Researcher: The target is a Pseudomonas protein containing a KfrA N-terminal DNA-binding domain, and we may have only part of it. Its sequence is: MSEHNQDSLAGLYQLADALNLTLSAGEKQILEAWMRSQPQTGVIDKVLNQTQHLIEREKQRTSELMAQAKASESELQQNAEQREAVIRQWLAAKQQAAAEVGARPTQTLGAEQAELIRQSVDEAVKARMQGLVQQVESALALLAQSHQAPVEH

Our starting design, a 92-residue minibinder, is: SKEIIRKAKKIMKELNKLEKIVKELKKLAKKAKKMGGGARKELETETMLILMIVAPRLLGLMFQNMAIEIQLNGKPSEESIEDAKEIIAILN

A model of the two together, with the target as the first chain:
């Protein structure tokens, strides 16, 4: 009775090794339980094809996410460069106005305008961060709702 | 954003490992069909058991991609959710 399962288990671990699949202790315990339950093999071709298809789709999705992240990084750099250029132009205008009047630069006016720009950017960043945190929490709740321990019984 | 790219590269590496395993299992399943009796059944059982380890690992990678989708797009895509449901169905 257990002799057949022990022979199959040894072959299973040899197959895992040949596939470069490193099994955790927990995975080994689960496999031993599944071996005892004698899984159905009549659908093996269907499961293999379905799994391969899902891996291919997930690889494409990962590539697309990587491309989106690269585009978003480029956009953030452009926004930072635009912000720097606006601030530089504004400071140059303040220095020119001060030279024409012959007085000190108007620190209150310059600081007020620079602060408004910085505050607007900070508020946009904070709003986006708050939105992202809320959406992550919502999506994790949805995933946790749909996720169950696949091998626990 | 550079953190997201790093995570996506790690996910891609793990997906490539799972893809290689599944491709080898498909070759093994084809060879098993040419065998008879107990040897065929034993190979098919081992193949199915390995698939039952691959599926939860793939699901974990799907959840990691969904976390990235949330960071970039604010929500997981419907396609990601449906694909995760397909893997869950394989495990049942």

Where does it sit?

Modeller: Against a mostly helical stretch of the target, from about L12 to E73, with a nonpolar region around L12, L31 and W34 and a more charged run further along. Every structure and binding outcome here is predicted, not measured.

Researcher: Each round makes replacements in the parent sequence, the best binder so far. Could I53V, N73S and L91Y cost it some grip?

Modeller: No, the predicted grip stays as before, so the parent stands. V53 trades target L23, E27 and L31 for L12, L15 and A16, still in nonpolar company. S73 loses the hydrogen bond to target Q68, while Y91 reaches target W34 and V47 and hydrogen-bonds to T51.

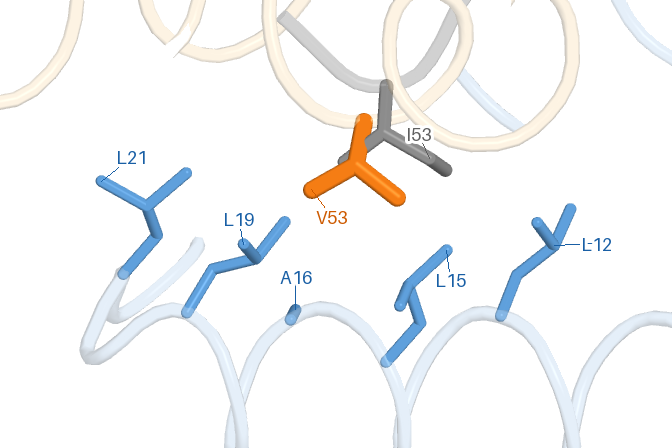
I53V near target L12, L15, A16, L19 and L21, with the old side chain gray, the new one orange and target residues blue. Each close-up shows one of several predicted models, with close polar atoms joined by dashes; the text goes by what most predictions agree on, which may be fewer bonds.

Researcher: True or false: with N16D, E24I and I68L, it binds less tightly than the parent sequence.

Modeller: False; predicted binding is roughly equal. D16 turns a hydrogen bond with target K59 into a salt bridge, I24 still meets target L19, and L68 only grazes target L65. None is kept.

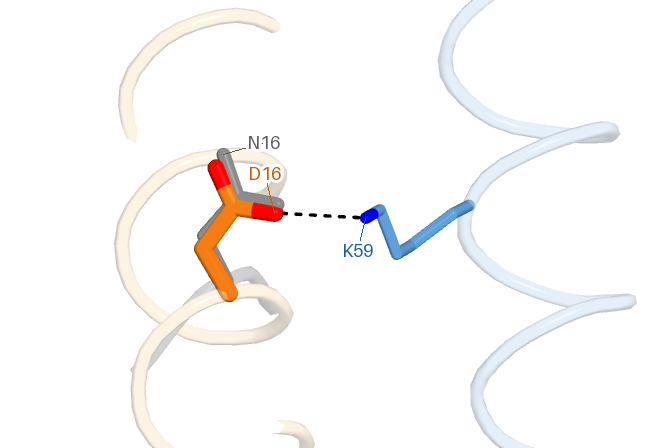
N16D beside target K59.

Researcher: Are L25V, E69F and I88L an upgrade?

Modeller: More of a predicted sidegrade, and not kept. The shorter V25 loses target L19, and F69 cannot form the salt bridge to target R61. L88 finds target L143 and H147, perhaps offsetting those losses.

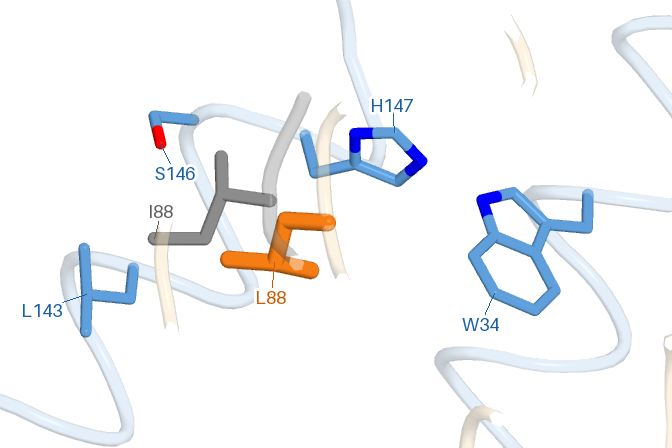
I88L with target W34, L143, S146 and H147.

Researcher: Estimate whether I5L, L49P and L72H improve, impair or maintain binding.

Modeller: They likely impair it, so they are dropped. L5 moves from target A69 and K70 to M66, and H72 leaves target L65 and A69 for Q68. P49 keeps most of leucine's contacts, but proline lacks a backbone amide hydrogen and may strain the binder's second helix.

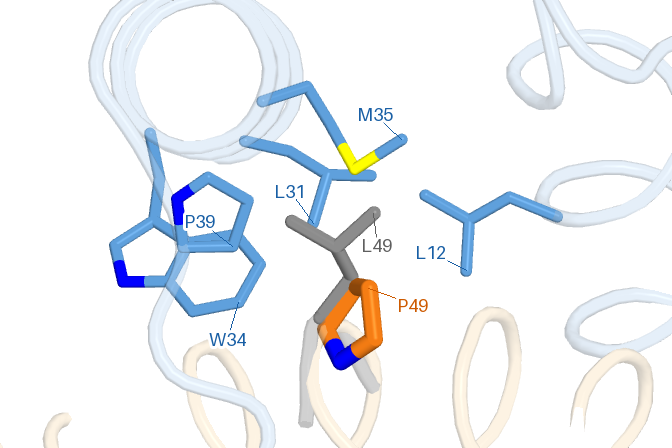
L49P among target L12, L31, W34, M35 and P39.

Researcher: Do S1W, K23N and I70N tend to improve or spoil binding?

Modeller: They spoil it badly in the prediction and are discarded. W1 lies against target S72, E73 and L76 but forfeits serine's hydrogen bonds to A69 and E73. N23 gains a hydrogen bond to target Q52, and polar N70 loses a hydrophobic contact with target V136. These changes don't clearly explain so large a drop.

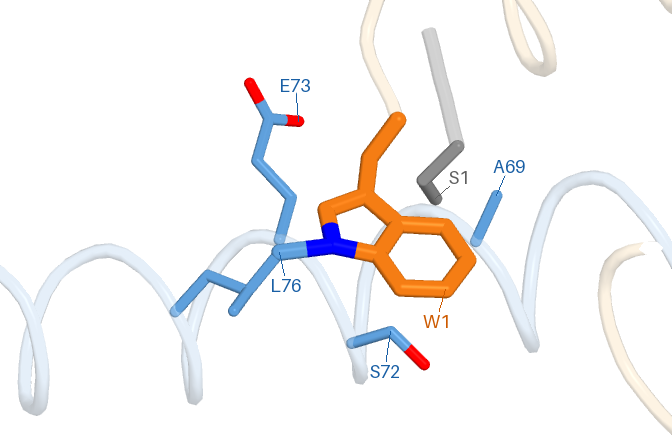
S1W beside target A69, S72, E73 and L76.

Researcher: Could N16W, M48I and P56T loosen the grip?

Modeller: No, the modelled grip is about the same, and the parent stays. W16 leans on target K59 instead of hydrogen-bonding to it. I48 keeps target I44 and swaps V47 for W34 and T41, while T56 adds target E27, I30 and L31 without evident benefit.

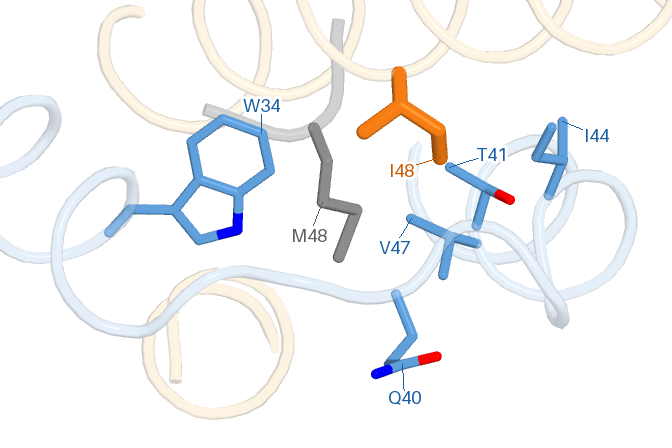
M48I near target W34, Q40, T41, I44 and V47.

Researcher: True or false: N16E, M66I and I88L weaken binding.

Modeller: False; computed binding is about level, and none carries forward. E16 only brushes target K59, suggesting that the hydrogen bond from binder N16 is dispensable. Neither I66 nor, this time, L88 makes steady contact with the target.

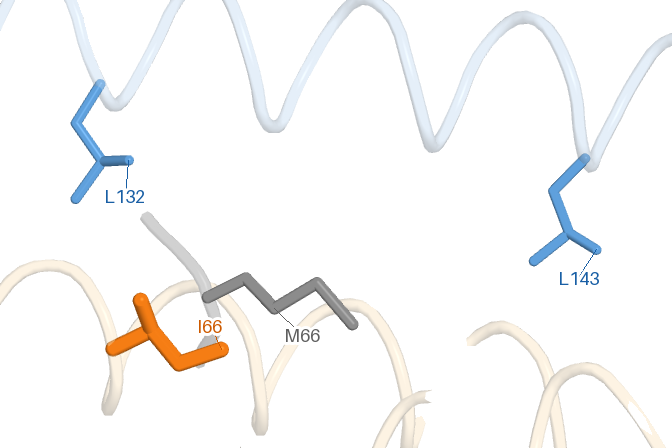
M66I with target L132 and L143.

Researcher: Is the combination of I11R, M12Q and R57L an upgrade?

Modeller: No, a steep predicted downgrade, so we leave it. R11 largely loses target T62, and Q12 gives up target K59 while hydrogen-bonding to S63. L57 touches target L21 but loses arginine's salt bridge to E27 and hydrogen bond to the T22 backbone. The binder shifts position, and any of the three could be responsible.

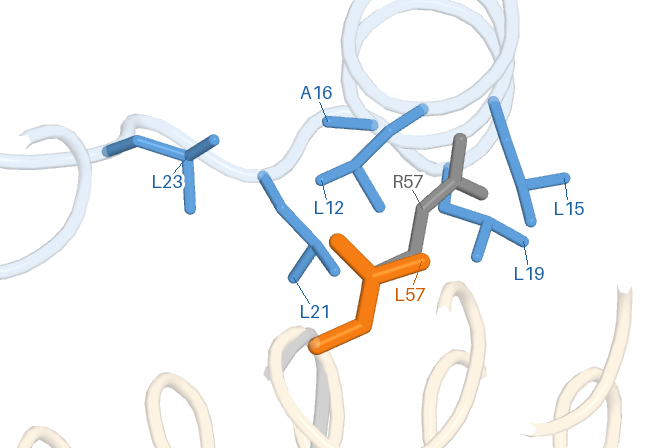
R57L near target L12, L15, A16, L19, L21 and L23.

Researcher: What is your estimate for L49A, M52L and L91F?

Modeller: They likely improve binding, and all three enter the parent sequence. A49 keeps only target L12 and W34, while binder T45 now reaches target W34 and M35. L52 stays on target W34, and F91 gains a hydrophobic contact with target V47. Alanine, which unlike proline suits a helix, may let the surfaces settle together, but its share of the gain isn't isolated.

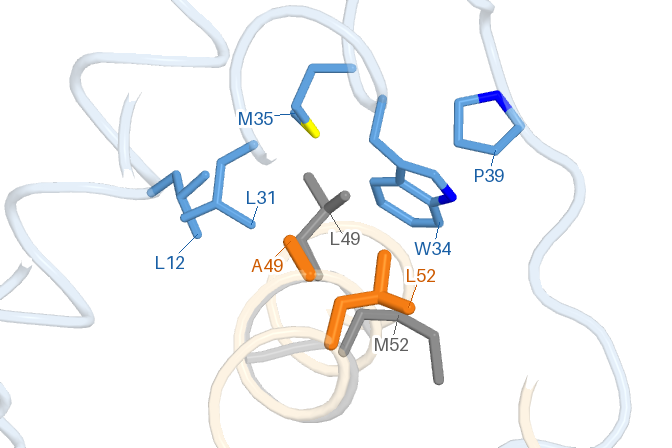
L49A and M52L with target L12, L31, W34, M35 and P39.

Researcher: Do I11F, E24Q and T45I tend to help or harm?

Modeller: They seem to do neither in the prediction, so the parent holds. F11 scarcely reaches target T62, Q24 stays by target L19, and I45 meets target W34 and M35 just as threonine does.

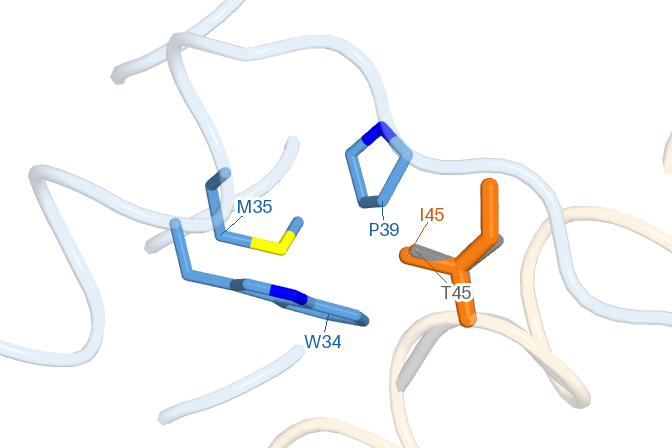
T45I beside target W34, M35 and P39.

Researcher: Could L52Q, I53Q and L61R cost the binder some grip?

Modeller: Yes, the predicted grip loosens, and they are rejected. Q52 still lies on target W34, but Q53 retains only target L23, losing E27 and L31. R61, like the leucine it replaces, just skims target E58. Putting two polar amides against a greasy surface without new hydrogen bonds is a plausible cause.

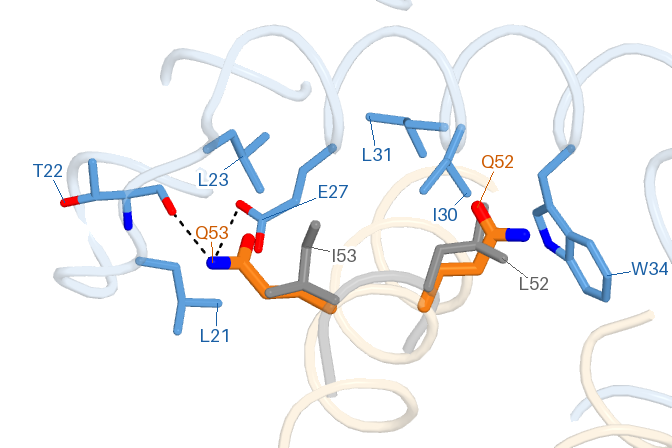
I53Q and L52Q near target L21, L23, E27, L31 and W34.

Researcher: True or false: the variant with R57Q, I68V and E86L binds less tightly.

Modeller: True, by prediction, so it is set aside. Q57 keeps the hydrogen bond to the target's T22 backbone but has no charge to pair with E27. L86 loses a salt bridge to the target's own R57, and V68 stays on target L65. The binder shifts and its first helix loses target L19. Both replacements of binder R57 accompany a shift, hinting that its charge anchors the binder.

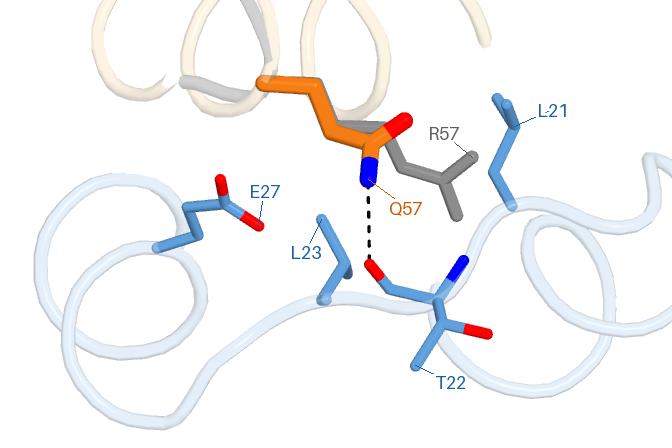
R57Q beside target L21, T22, L23 and E27.

Researcher: Are E42K, D83E and I90L an upgrade?

Modeller: No, a modelled sidegrade, and not adopted. K42 has no steady partner, E83 preserves the salt bridges to target R57 and R61, and L90 preserves contact with target V47 and Q50. Binder E86 loses its salt bridge at no apparent cost.

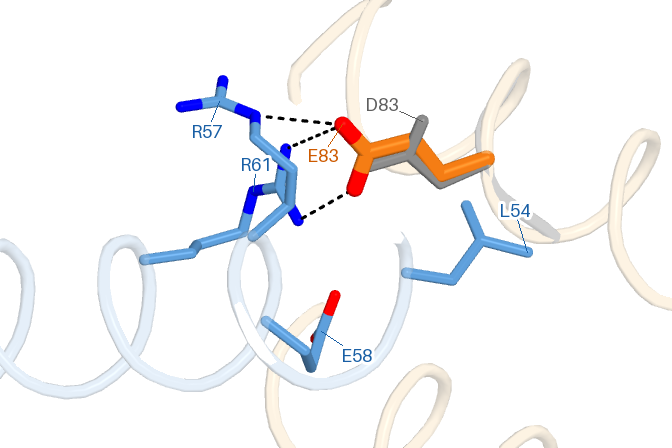
D83E among target L54, R57, E58 and R61.

Researcher: Estimate the effect of L15P, L51N and L52I.

Modeller: They likely impair binding, so the parent remains. P15 loses target E58 and may kink the binder's first helix. N51 hydrogen-bonds to target T51 but loses V47, bringing polarity into a hydrophobic contact. I52 stays on target W34. The proline and asparagine are both suspects.

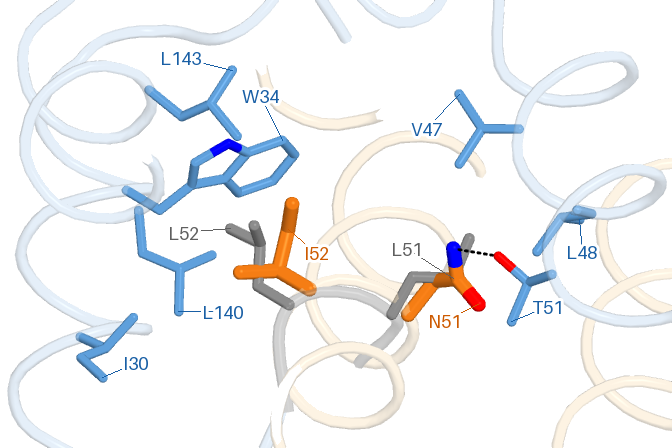
L51N and L52I near target W34, V47, L48 and T51.

Researcher: Do L61A, S80G and E86N tend to improve or spoil binding?

Modeller: Neither, as computed, and they aren't retained. A61 remains marginal beside target E58, G80 loses the hydrogen bond to target R61, and N86 keeps target L54 without the salt bridge to R57. Those polar links look expendable, possibly because binder D83 sits by the same arginines.

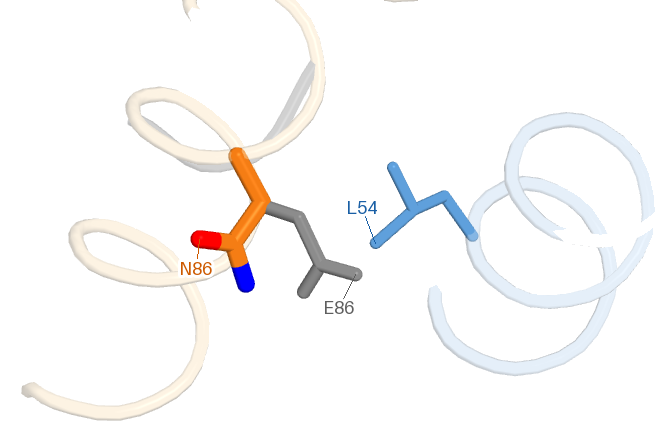
E86N beside target L54.

Researcher: Could E42D, I53Q and M62F weaken the grip?

Modeller: Yes, the predicted grip loosens sharply, so they are dropped. D42 has no steady contact, and bulkier F62 still meets target L54 and E58. Q53 loses all steady contact, and the binder shifts, its first helix losing contacts with target L19 and L21. Glutamine at 53 again looks unsuitable, though F62 may contribute.

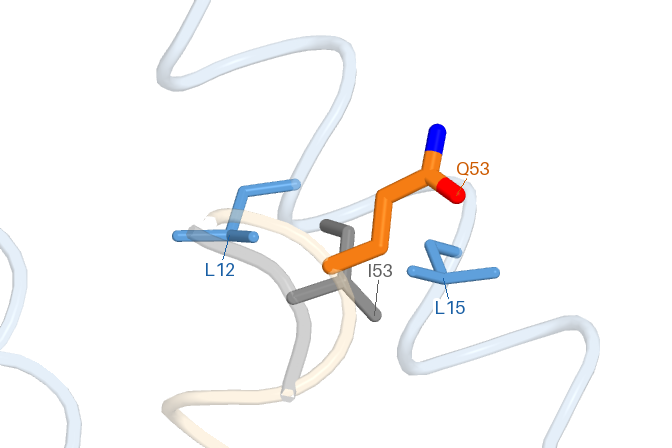
I53Q with target L12 and L15.

Researcher: True or false: L15F, K33Q and E42D make binding weaker.

Modeller: False; it is expected to be roughly equal, leaving the parent unchanged. F15 covers target E58 and K59 as leucine does, and Q33 replaces a salt bridge to target D45 with a hydrogen bond. D42 is again free of the target, so it probably doesn't explain the previous round.

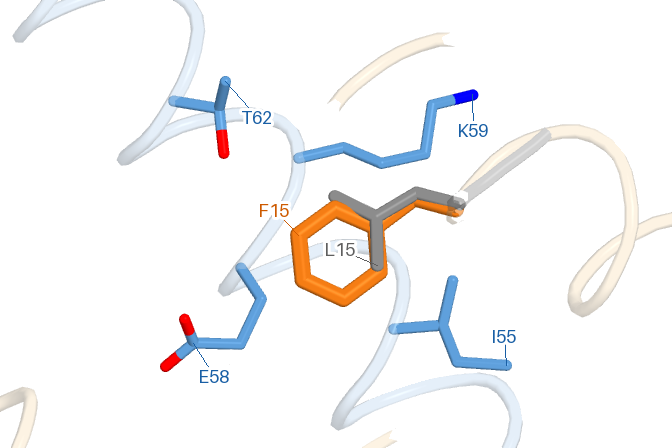
L15F against target I55, E58, K59 and T62.

Researcher: Are A8L, A55V and M62V an upgrade?

Modeller: Yes, a predicted upgrade, and all are kept. L8 extends beyond target M66 to T62 and L65, V55 newly reaches target W34, and the smaller V62 keeps target E58 while releasing L54. Added hydrophobic contact plausibly helps, although no single replacement can claim the credit.

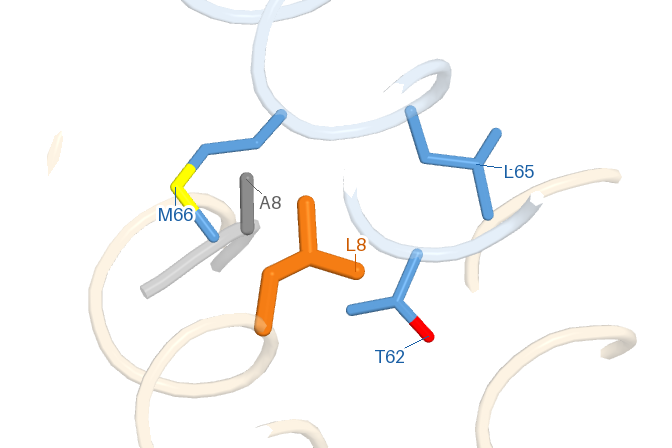
A8L against target T62, L65 and M66.

Researcher: Which design is best overall?

Modeller: That one, carrying A8L, L49A, M52L, A55V, M62V and L91F. It is predicted to bind far better than the start, with a confidently modelled interface: SKEIIRKLKKIMKELNKLEKIVKELKKLAKKAKKMGGGARKELETETMAILLIVVPRLLGLVFQNMAIEIQLNGKPSEESIEDAKEIIAIFN

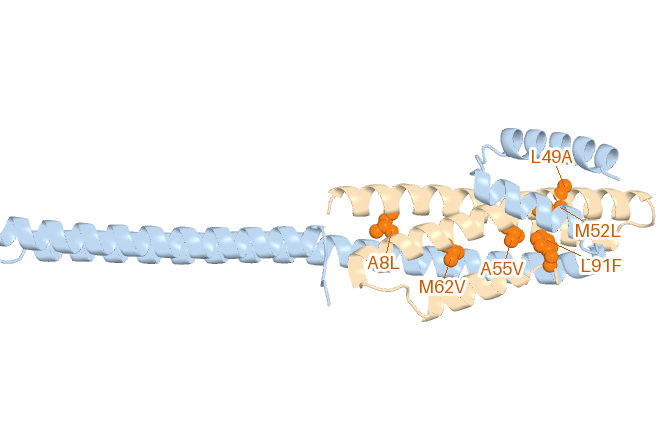
The final complex, with the target pale blue, the binder pale orange and the changed side chains as orange spheres.

Researcher: So what does this target want from a binder?

Modeller: The predictions favor a hydrophobic core: binder L52, V55 and F91 around target W34, L51 against target V47 and L48, and isoleucine or valine at 53 by target L12 and L15, with a small alanine at 49. Along the binder's first helix, they favor nonpolar L8, M12 and L15 against the target stretch from E58 to M66.

They also favor keeping binder R57 paired with target E27. An acid at binder 83 faces target R57 and R61, while positions 16, 33, 80 and 86 tolerate change. What they disfavor is proline at helical positions 15 and 49, polar amides at 51 to 53, and loss of the charge at 57, though each of those lessons is inferred from replacements made in groups.